Researcher: The target is a vWA domain-containing protein from Vulcanisaeta: MLTRSRSNSKHVICVTDGRTVNSSMCIKEAVKLRRSGTTISTIAIGENSDDELLMRLSKIGGGLFIKISSIHDLGKALIMDKLHSI

The starting nanobody, numbered sequentially along its chain, is: QVQLVESGGGLVQAGGSLRLSCAASGRTSSIESYGWFRQAPGKERESVAAILWSSGLTHYADSVKGRFTISRDNSKNTVYLQMNSLKPEDTAVYYCAASRIYVYENTSPMDYWGQGTQVTVSS

Here is the predicted structure of the unmutated complex.
Amino acid sequence: MLTRSRSNSKHVICVTDGRTVNSSMCIKEAVKLRRSGTTISTIAIGENSDDELLMRLSKIGGGLFIKISSIHDLGKALIMDKLHSI
Amino acid sequence: QVQLVESGGGLVQAGGSLRLSCAASGRTSSIESYGWFRQAPGKERESVAAILWSSGLTHYADSVKGRFTISRDNSKNTVYLQMNSLKPEDTAVYYCAASRIYVYENTSPMDYWGQGTQVTVSS
Repeated sequence: MLTRSRSNSKHVICVTDGRTVNSSMCIKEAVKLRRSGTTISTIAIGENSDDELLMRLSKIGGGLFIKISSIHDLGKALIMDKLHSI
Repeated sequence: QVQLVESGGGLVQAGGSLRLSCAASGRTSSIESYGWFRQAPGKERESVAAILWSSGLTHYADSVKGRFTISRDNSKNTVYLQMNSLKPEDTAVYYCAASRIYVYENTSPMDYWGQGTQVTVSS
């Protein structure tokens, strides 16, 4: 399903606490999404997340990279992302 | 709940070096980001450097890259800013700040601030 709107662009938030992703595949998927007009933010949780990959994905996706130490801050992170993105 | 105390500021000639320290105390276990900010007279406060506590990942303002290094000592709950090749335009009050959340590409919202330490670079 495709959603096309410049004033209400589709926005994806990737949240993770781990490092088990295939980085080259994740990058390829981020490029595909961005080309379709989708923006991408990433939220890294805790000590085991792959912060460098997630920061790279957010740069590709035109969104924010947000780092938090605990799931308890996820609500704040989501609000901050919403205020930054439309 | 978190207190930050800066030290190490002072007067230095251009080309010189200083090391700033920020000792954190209190409920620091939830802090994910520490940063150094500076404010020159008549200017807005600006981010200088930041460090993610858990990963050690760092970020710097373009104006200080290659000259300043942020680092940490986990055993002392202390963050440092090593400032080399100082220029008169680095003159400012430097603040340590800490937050539960780090946000790249924007000024991170900082929950806690130190009192500041003056750095003066003479030509």

Modeller: All structures and binding outcomes here are computed predictions, not laboratory measurements.

Researcher: What happens with Ser30 to Ala, Leu57 to Val, Arg100 to Lys and Tyr102 to Phe in the binder?

Modeller: This variant ranks worse than the start. Originally, Ser30 hydrogen-bonds through its backbone to target Ser69, Leu57 rests on target Asp51 and Glu52, and Arg100 forms a salt bridge with target Asp73. Tyr102 lies against target Phe65 and Lys67, with a backbone hydrogen bond to the latter. The replacements are conservative, yet the variant has no reliable placement on the target.

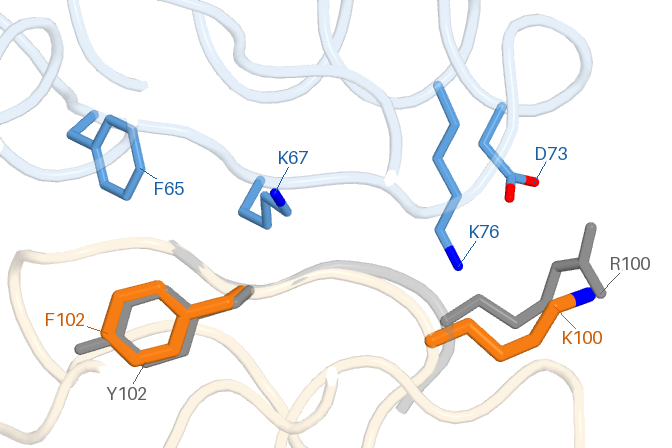
Tyr102 to Phe and Arg100 to Lys, with old side chains gray, new ones orange, and target Phe65, Lys67, Asp73 and Lys76 blue. Dashes in these pictures mark polar contacts in a single prediction; the description keeps to bonds found in a majority of the models.

Researcher: What about Leu52 to Phe with Tyr102 to Arg?

Modeller: It also ranks worse than the start. Both original residues touch target Phe65 and Lys67. Arginine would bring a positive charge near that lysine, and phenylalanine may crowd the site, but the new contacts are too uncertain to confirm either idea.

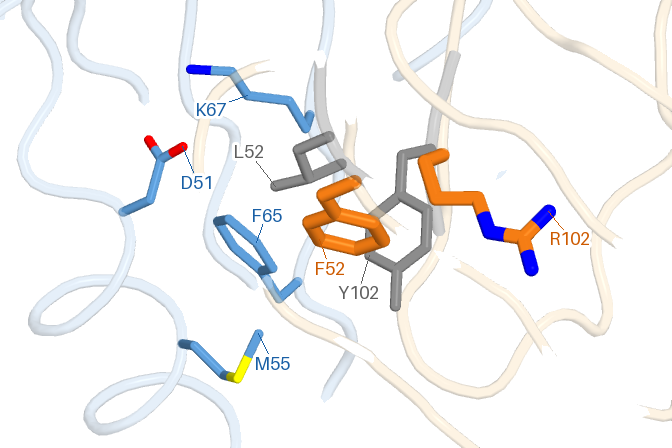
Tyr102 to Arg and Leu52 to Phe, with target Asp51, Met55, Phe65 and Lys67.

Researcher: And Leu52 to Phe with Tyr102 to Asn?

Modeller: Again it ranks worse, with no dependable binding geometry. Asparagine is neutral, so charge repulsion cannot explain both results. The shared Phe52 or the loss of the ring at 102 could.

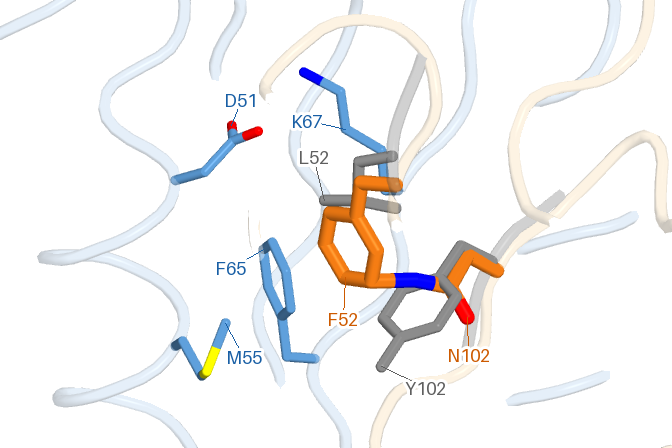
Leu52 to Phe and Tyr102 to Asn, with target Asp51, Met55, Phe65 and Lys67.

Researcher: How do Ser30 to Asp, Glu32 to Asp, Ser55 to Asn and Tyr102 to Arg fare?

Modeller: They rank worse than the start, where Glu32 leans on target Lys67 and Ile68, and Ser55 hydrogen-bonds to target Asp51. Four contacting residues change together and the resulting complex is uncertain, so none can be singled out.

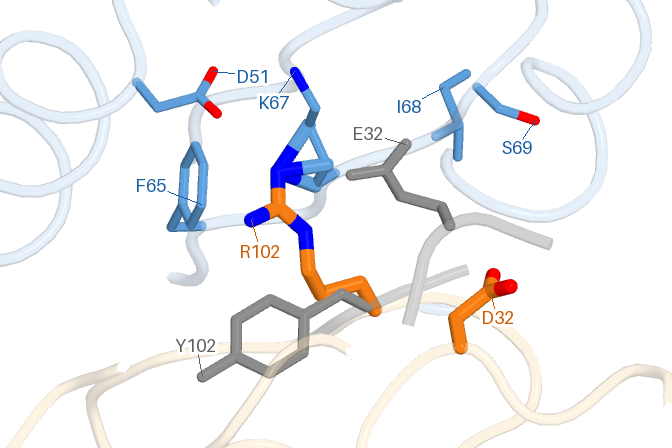
Tyr102 to Arg and Glu32 to Asp, with target Phe65, Lys67, Ile68 and Ser69.

Researcher: What comes of Ile101 to Val with Tyr102 to His?

Modeller: The pair ranks worse than the start. Ile101 originally touches target Ile68, Asp73, Lys76 and Met80. Both new side chains are smaller, but without a trustworthy placement, the contacts give no explanation.

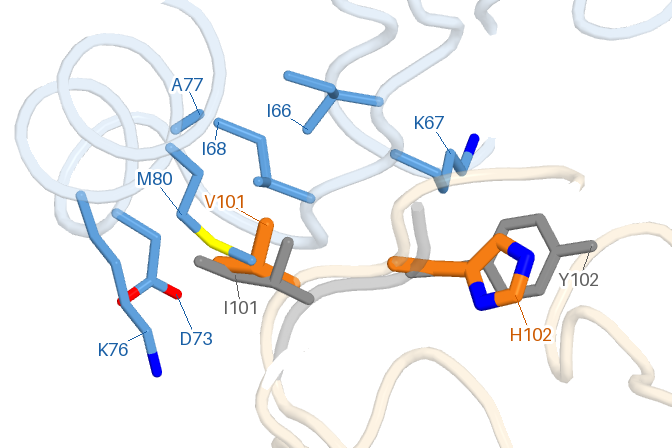
Ile101 to Val and Tyr102 to His, with target Lys67, Ile68, Asp73, Lys76 and Met80.

Researcher: And Glu32 to Lys, Ile101 to Asp, Pro109 to Gly and Met110 to Tyr?

Modeller: That ranks worse, so the start remains the best design so far. Pro109 and Met110 have no steady target contact to lose, and the variant's position is uncertain. Plausibly, Asp101 puts a charge against nonpolar target Ile68 and Met80, while Lys32 repels target Lys67.

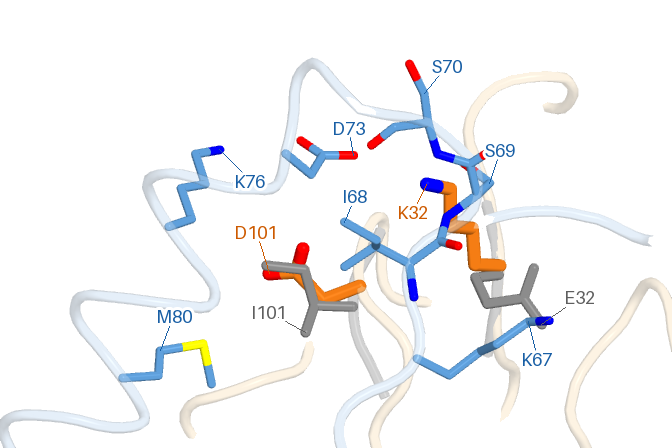
Ile101 to Asp and Glu32 to Lys, laid onto the earlier design's pose, with target Lys67, Ile68, Asp73 and Met80.

Researcher: What about Arg100 to Ser with Tyr102 to Met?

Modeller: It ranks worse than the start. Serine cannot form the salt bridge to target Asp73, and methionine offers target Phe65 no aromatic ring. Either loss might matter, though no clear bound arrangement emerges.

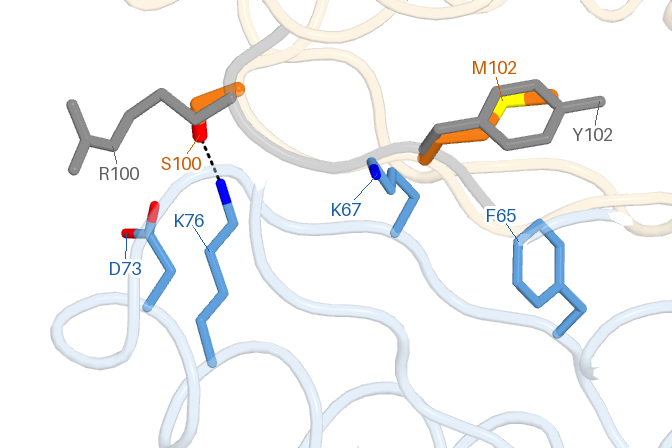
Tyr102 to Met and Arg100 to Ser, with target Phe65, Lys67, Asp73 and Lys76.

Researcher: And Leu57 to Met with Arg100 to Trp?

Modeller: This ranks far better and becomes the best design so far, carrying both replacements forward. Met57 keeps leucine's contacts and also reaches target Met55 and Phe65. Trp100 gives up the salt bridge and lies against target Ile68, Asp73 and Lys76. Arginine's charge sits close to that lysine, so a broad neutral ring may relieve repulsion while covering nonpolar surface.

Elsewhere, binder Ser54 gains hydrogen bonds to target Lys67 and the Gly46 backbone, and binder Ile101 trades target Asp73 and Lys76 for Ile66. Neither replacement can take the credit alone.

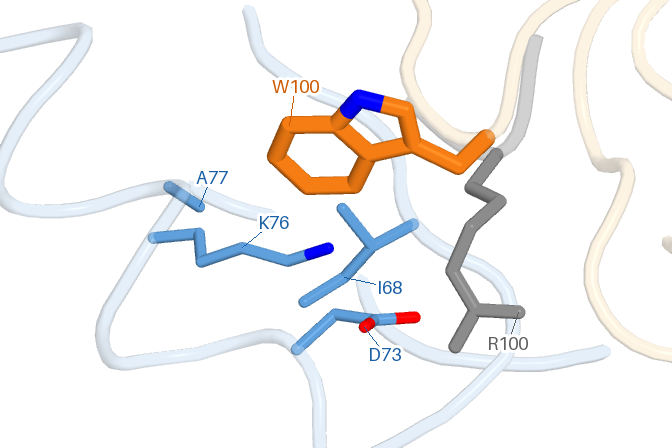
Arg100 to Trp, with target Ile68, Asp73, Lys76 and Ala77.

Researcher: From that design, what do Glu32 to Asn and Tyr102 to Trp do?

Modeller: They rank far worse and are dropped. Before the change, Glu32 touches target Lys67, Ile68 and Ser69, and Tyr102 still sits on target Phe65 and Lys67. Afterwards the binder cannot be placed reliably, leaving the cause open.

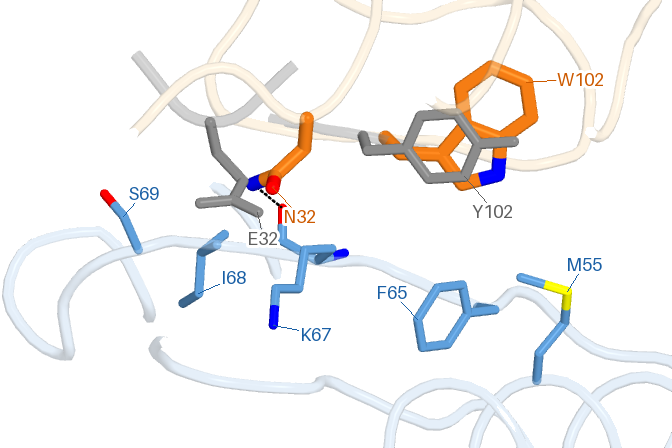
Tyr102 to Trp and Glu32 to Asn, with target Phe65, Lys67, Ile68 and Ser69.

Researcher: How about Ser55 to Gly, Tyr102 to Trp, Tyr104 to Glu and Glu105 to Pro?

Modeller: The variant ranks better, and all four join the best design so far. Trp102 keeps tyrosine's contacts, so tryptophan can fit here. Glu104 loses contact with target Lys59 but still touches Met55 and Phe65, retaining the backbone hydrogen bond to Phe65. Pro105 settles against target Leu64, which glutamate only grazes, and may stiffen the CDR3 loop.

Meanwhile, Gly55 gives up the hydrogen bond to target Asp51, binder Leu52 leaves target Phe65, and binder Ser54 leaves target Gly46 and Glu47. Those CDR2 contacts therefore seem dispensable here.

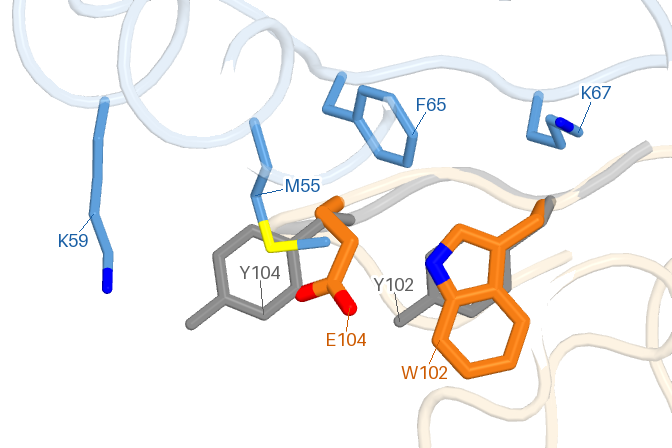
Tyr104 to Glu and Tyr102 to Trp, with target Met55, Lys59, Phe65 and Lys67.

Researcher: What happens with Glu104 to Phe and Asn106 to Leu?

Modeller: That ranks far worse than the best design so far. Phe104 keeps the backbone bond and adds contact with target Lys59. Leu106 rests on target Leu64 and His84, whereas asparagine only brushes His84. The added contacts do not explain the decline.

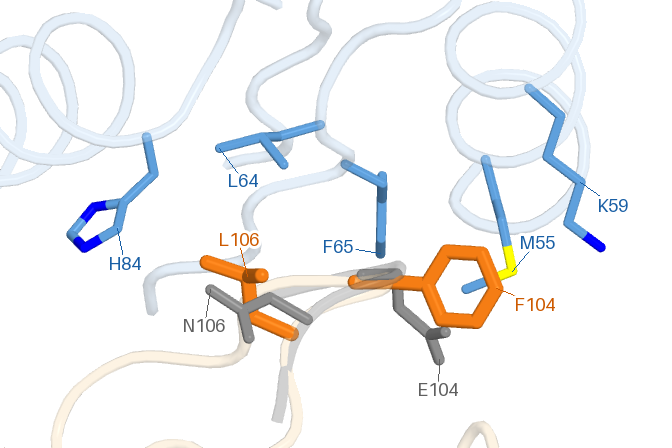
Glu104 to Phe and Asn106 to Leu, with target Met55, Lys59, Leu64, Phe65 and His84.

Researcher: And Glu32 to Asn, Trp102 to Tyr, Glu104 to Gly and Pro105 to Leu?

Modeller: Together they rank far worse, with no convincing placement. The old residues line the target from Leu64 to Ser69. Adding glycine and removing proline may loosen the segment that pairs with the target's strand, although Asn32 is also a suspect.

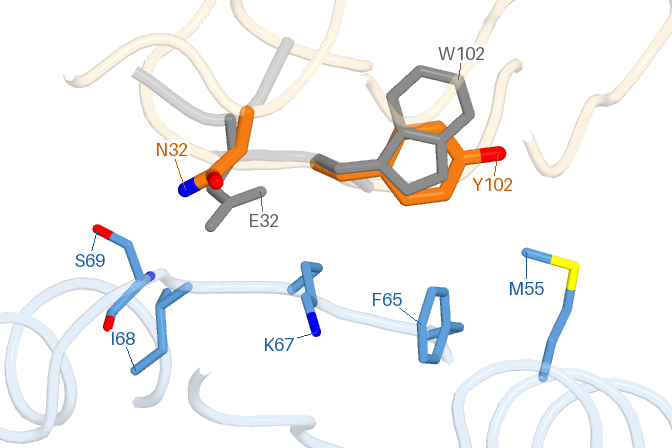
Trp102 to Tyr and Glu32 to Asn, with target Phe65, Lys67, Ile68 and Ser69.

Researcher: What of Ser30 to Phe with Leu52 to Ile?

Modeller: It ranks far worse too. Phe30 only skims target Ser69, as serine does, and also grazes Asp73. Ile52 still touches target Lys67, while binder Glu104 loses target Met55. A poorly buried ring or isoleucine's different branching could be costly, but these small contact changes hardly account for the drop.

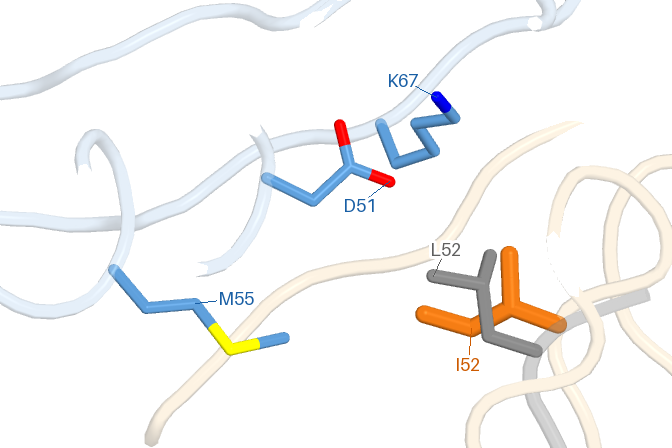
Leu52 to Ile, with target Asp51, Met55 and Lys67.

Researcher: How does Glu32 to Asn with Trp102 to Gln rank?

Modeller: Far worse, leaving the best design so far unchanged. Glutamine removes the ring lying on target Phe65 and Lys67, and the new contacts are uncertain. Every variant with Asn32 ranks far worse, but each also changes position 102, so its effect is never isolated.

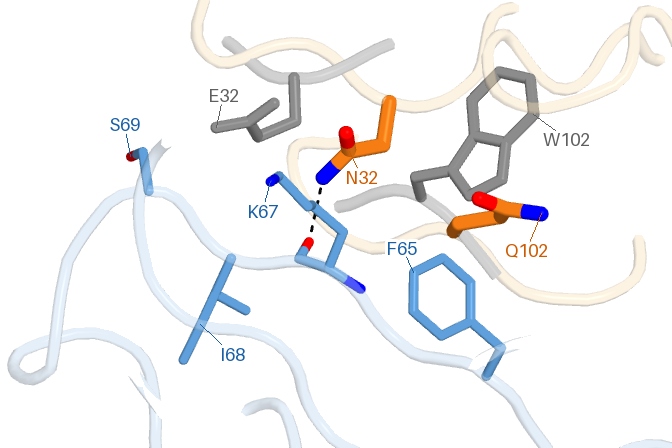
Glu32 to Asn and Trp102 to Gln, with target Phe65, Lys67, Ile68 and Ser69.

Researcher: And Glu32 to Ile with Asn106 to Ser?

Modeller: This ranks about the same and is not carried forward. Ile32 touches target Lys67, Ile68 and Ser69 just as glutamate does, and Ser106 stays at the fringe of target His84. That suggests position 32 does not need a negative charge.

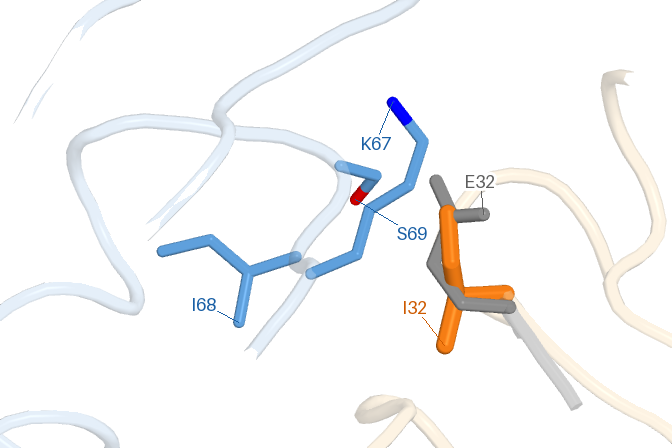
Glu32 to Ile, with target Lys67, Ile68 and Ser69.

Researcher: What about Glu32 to Ser with Ile101 to Val?

Modeller: The pair ranks better, and both are kept. Ser32 exchanges glutamate's packing for a hydrogen bond to the backbone of target Lys67. Val101 retains target Ile68 and Met80, though it and binder Val103 lose target Ile66. Binder Trp100 now reaches target Ala77 and Met80, and binder Ser29 gains a backbone hydrogen bond to target Ser69.

The smaller side chains may let the loops settle closer. Val101 also appears in a worse variant, beside His102, so its value may depend on its neighbours.

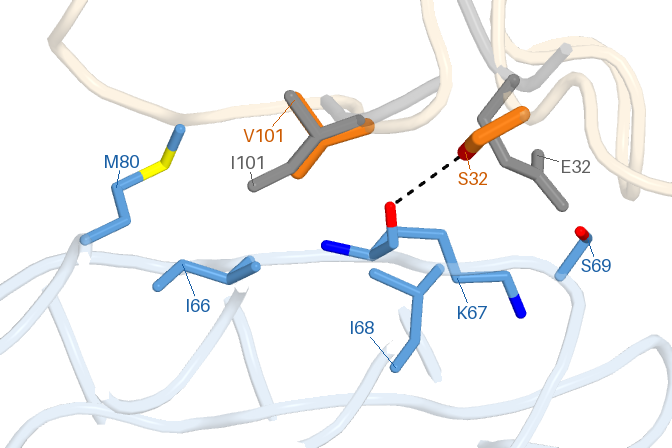
Ile101 to Val and Glu32 to Ser, with target Ile66, Lys67, Ile68, Ser69 and Met80.

Researcher: Which design is best overall?

Modeller: That last variant, which ranks far better than the start and has a confidently predicted interface: QVQLVESGGGLVQAGGSLRLSCAASGRTSSISSYGWFRQAPGKERESVAAILWSGGMTHYADSVKGRFTISRDNSKNTVYLQMNSLKPEDTAVYYCAASWVWVEPNTSPMDYWGQGTQVTVSS

It carries Ser32, Gly55, Met57, Trp100, Val101, Trp102, Glu104 and Pro105.

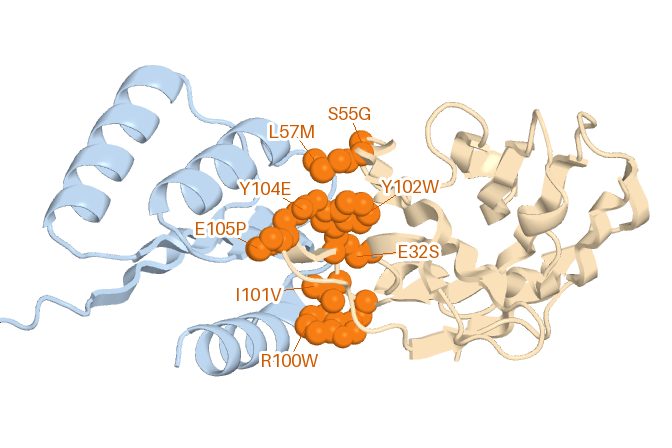
The final complex, with the target pale blue, the binder pale orange and side chains that differ from the start as orange spheres.

Researcher: What does this target want from a binder?

Modeller: The predictions favor a CDR3 that pairs with the target's strand, with binder positions 102 and 104 making backbone hydrogen bonds to target Lys67 and Phe65. Around that pairing, they favor tryptophan at 100 and compact nonpolar residues at 101 and 103, together covering target Leu64, Ile68 and the helix bearing Met80. An aromatic at 102 covers target Phe65, and methionine at 57 reaches target Met55. Serine at 32, glutamate at 104 and proline at 105 also belong to the favored combinations, though no replacement is assessed alone.

They disfavor combinations with a nonaromatic residue at 102, aspartate at 101, asparagine at 32, phenylalanine or isoleucine at 52, or glycine or phenylalanine at 104. Extra contacts alone do not ensure better predicted binding.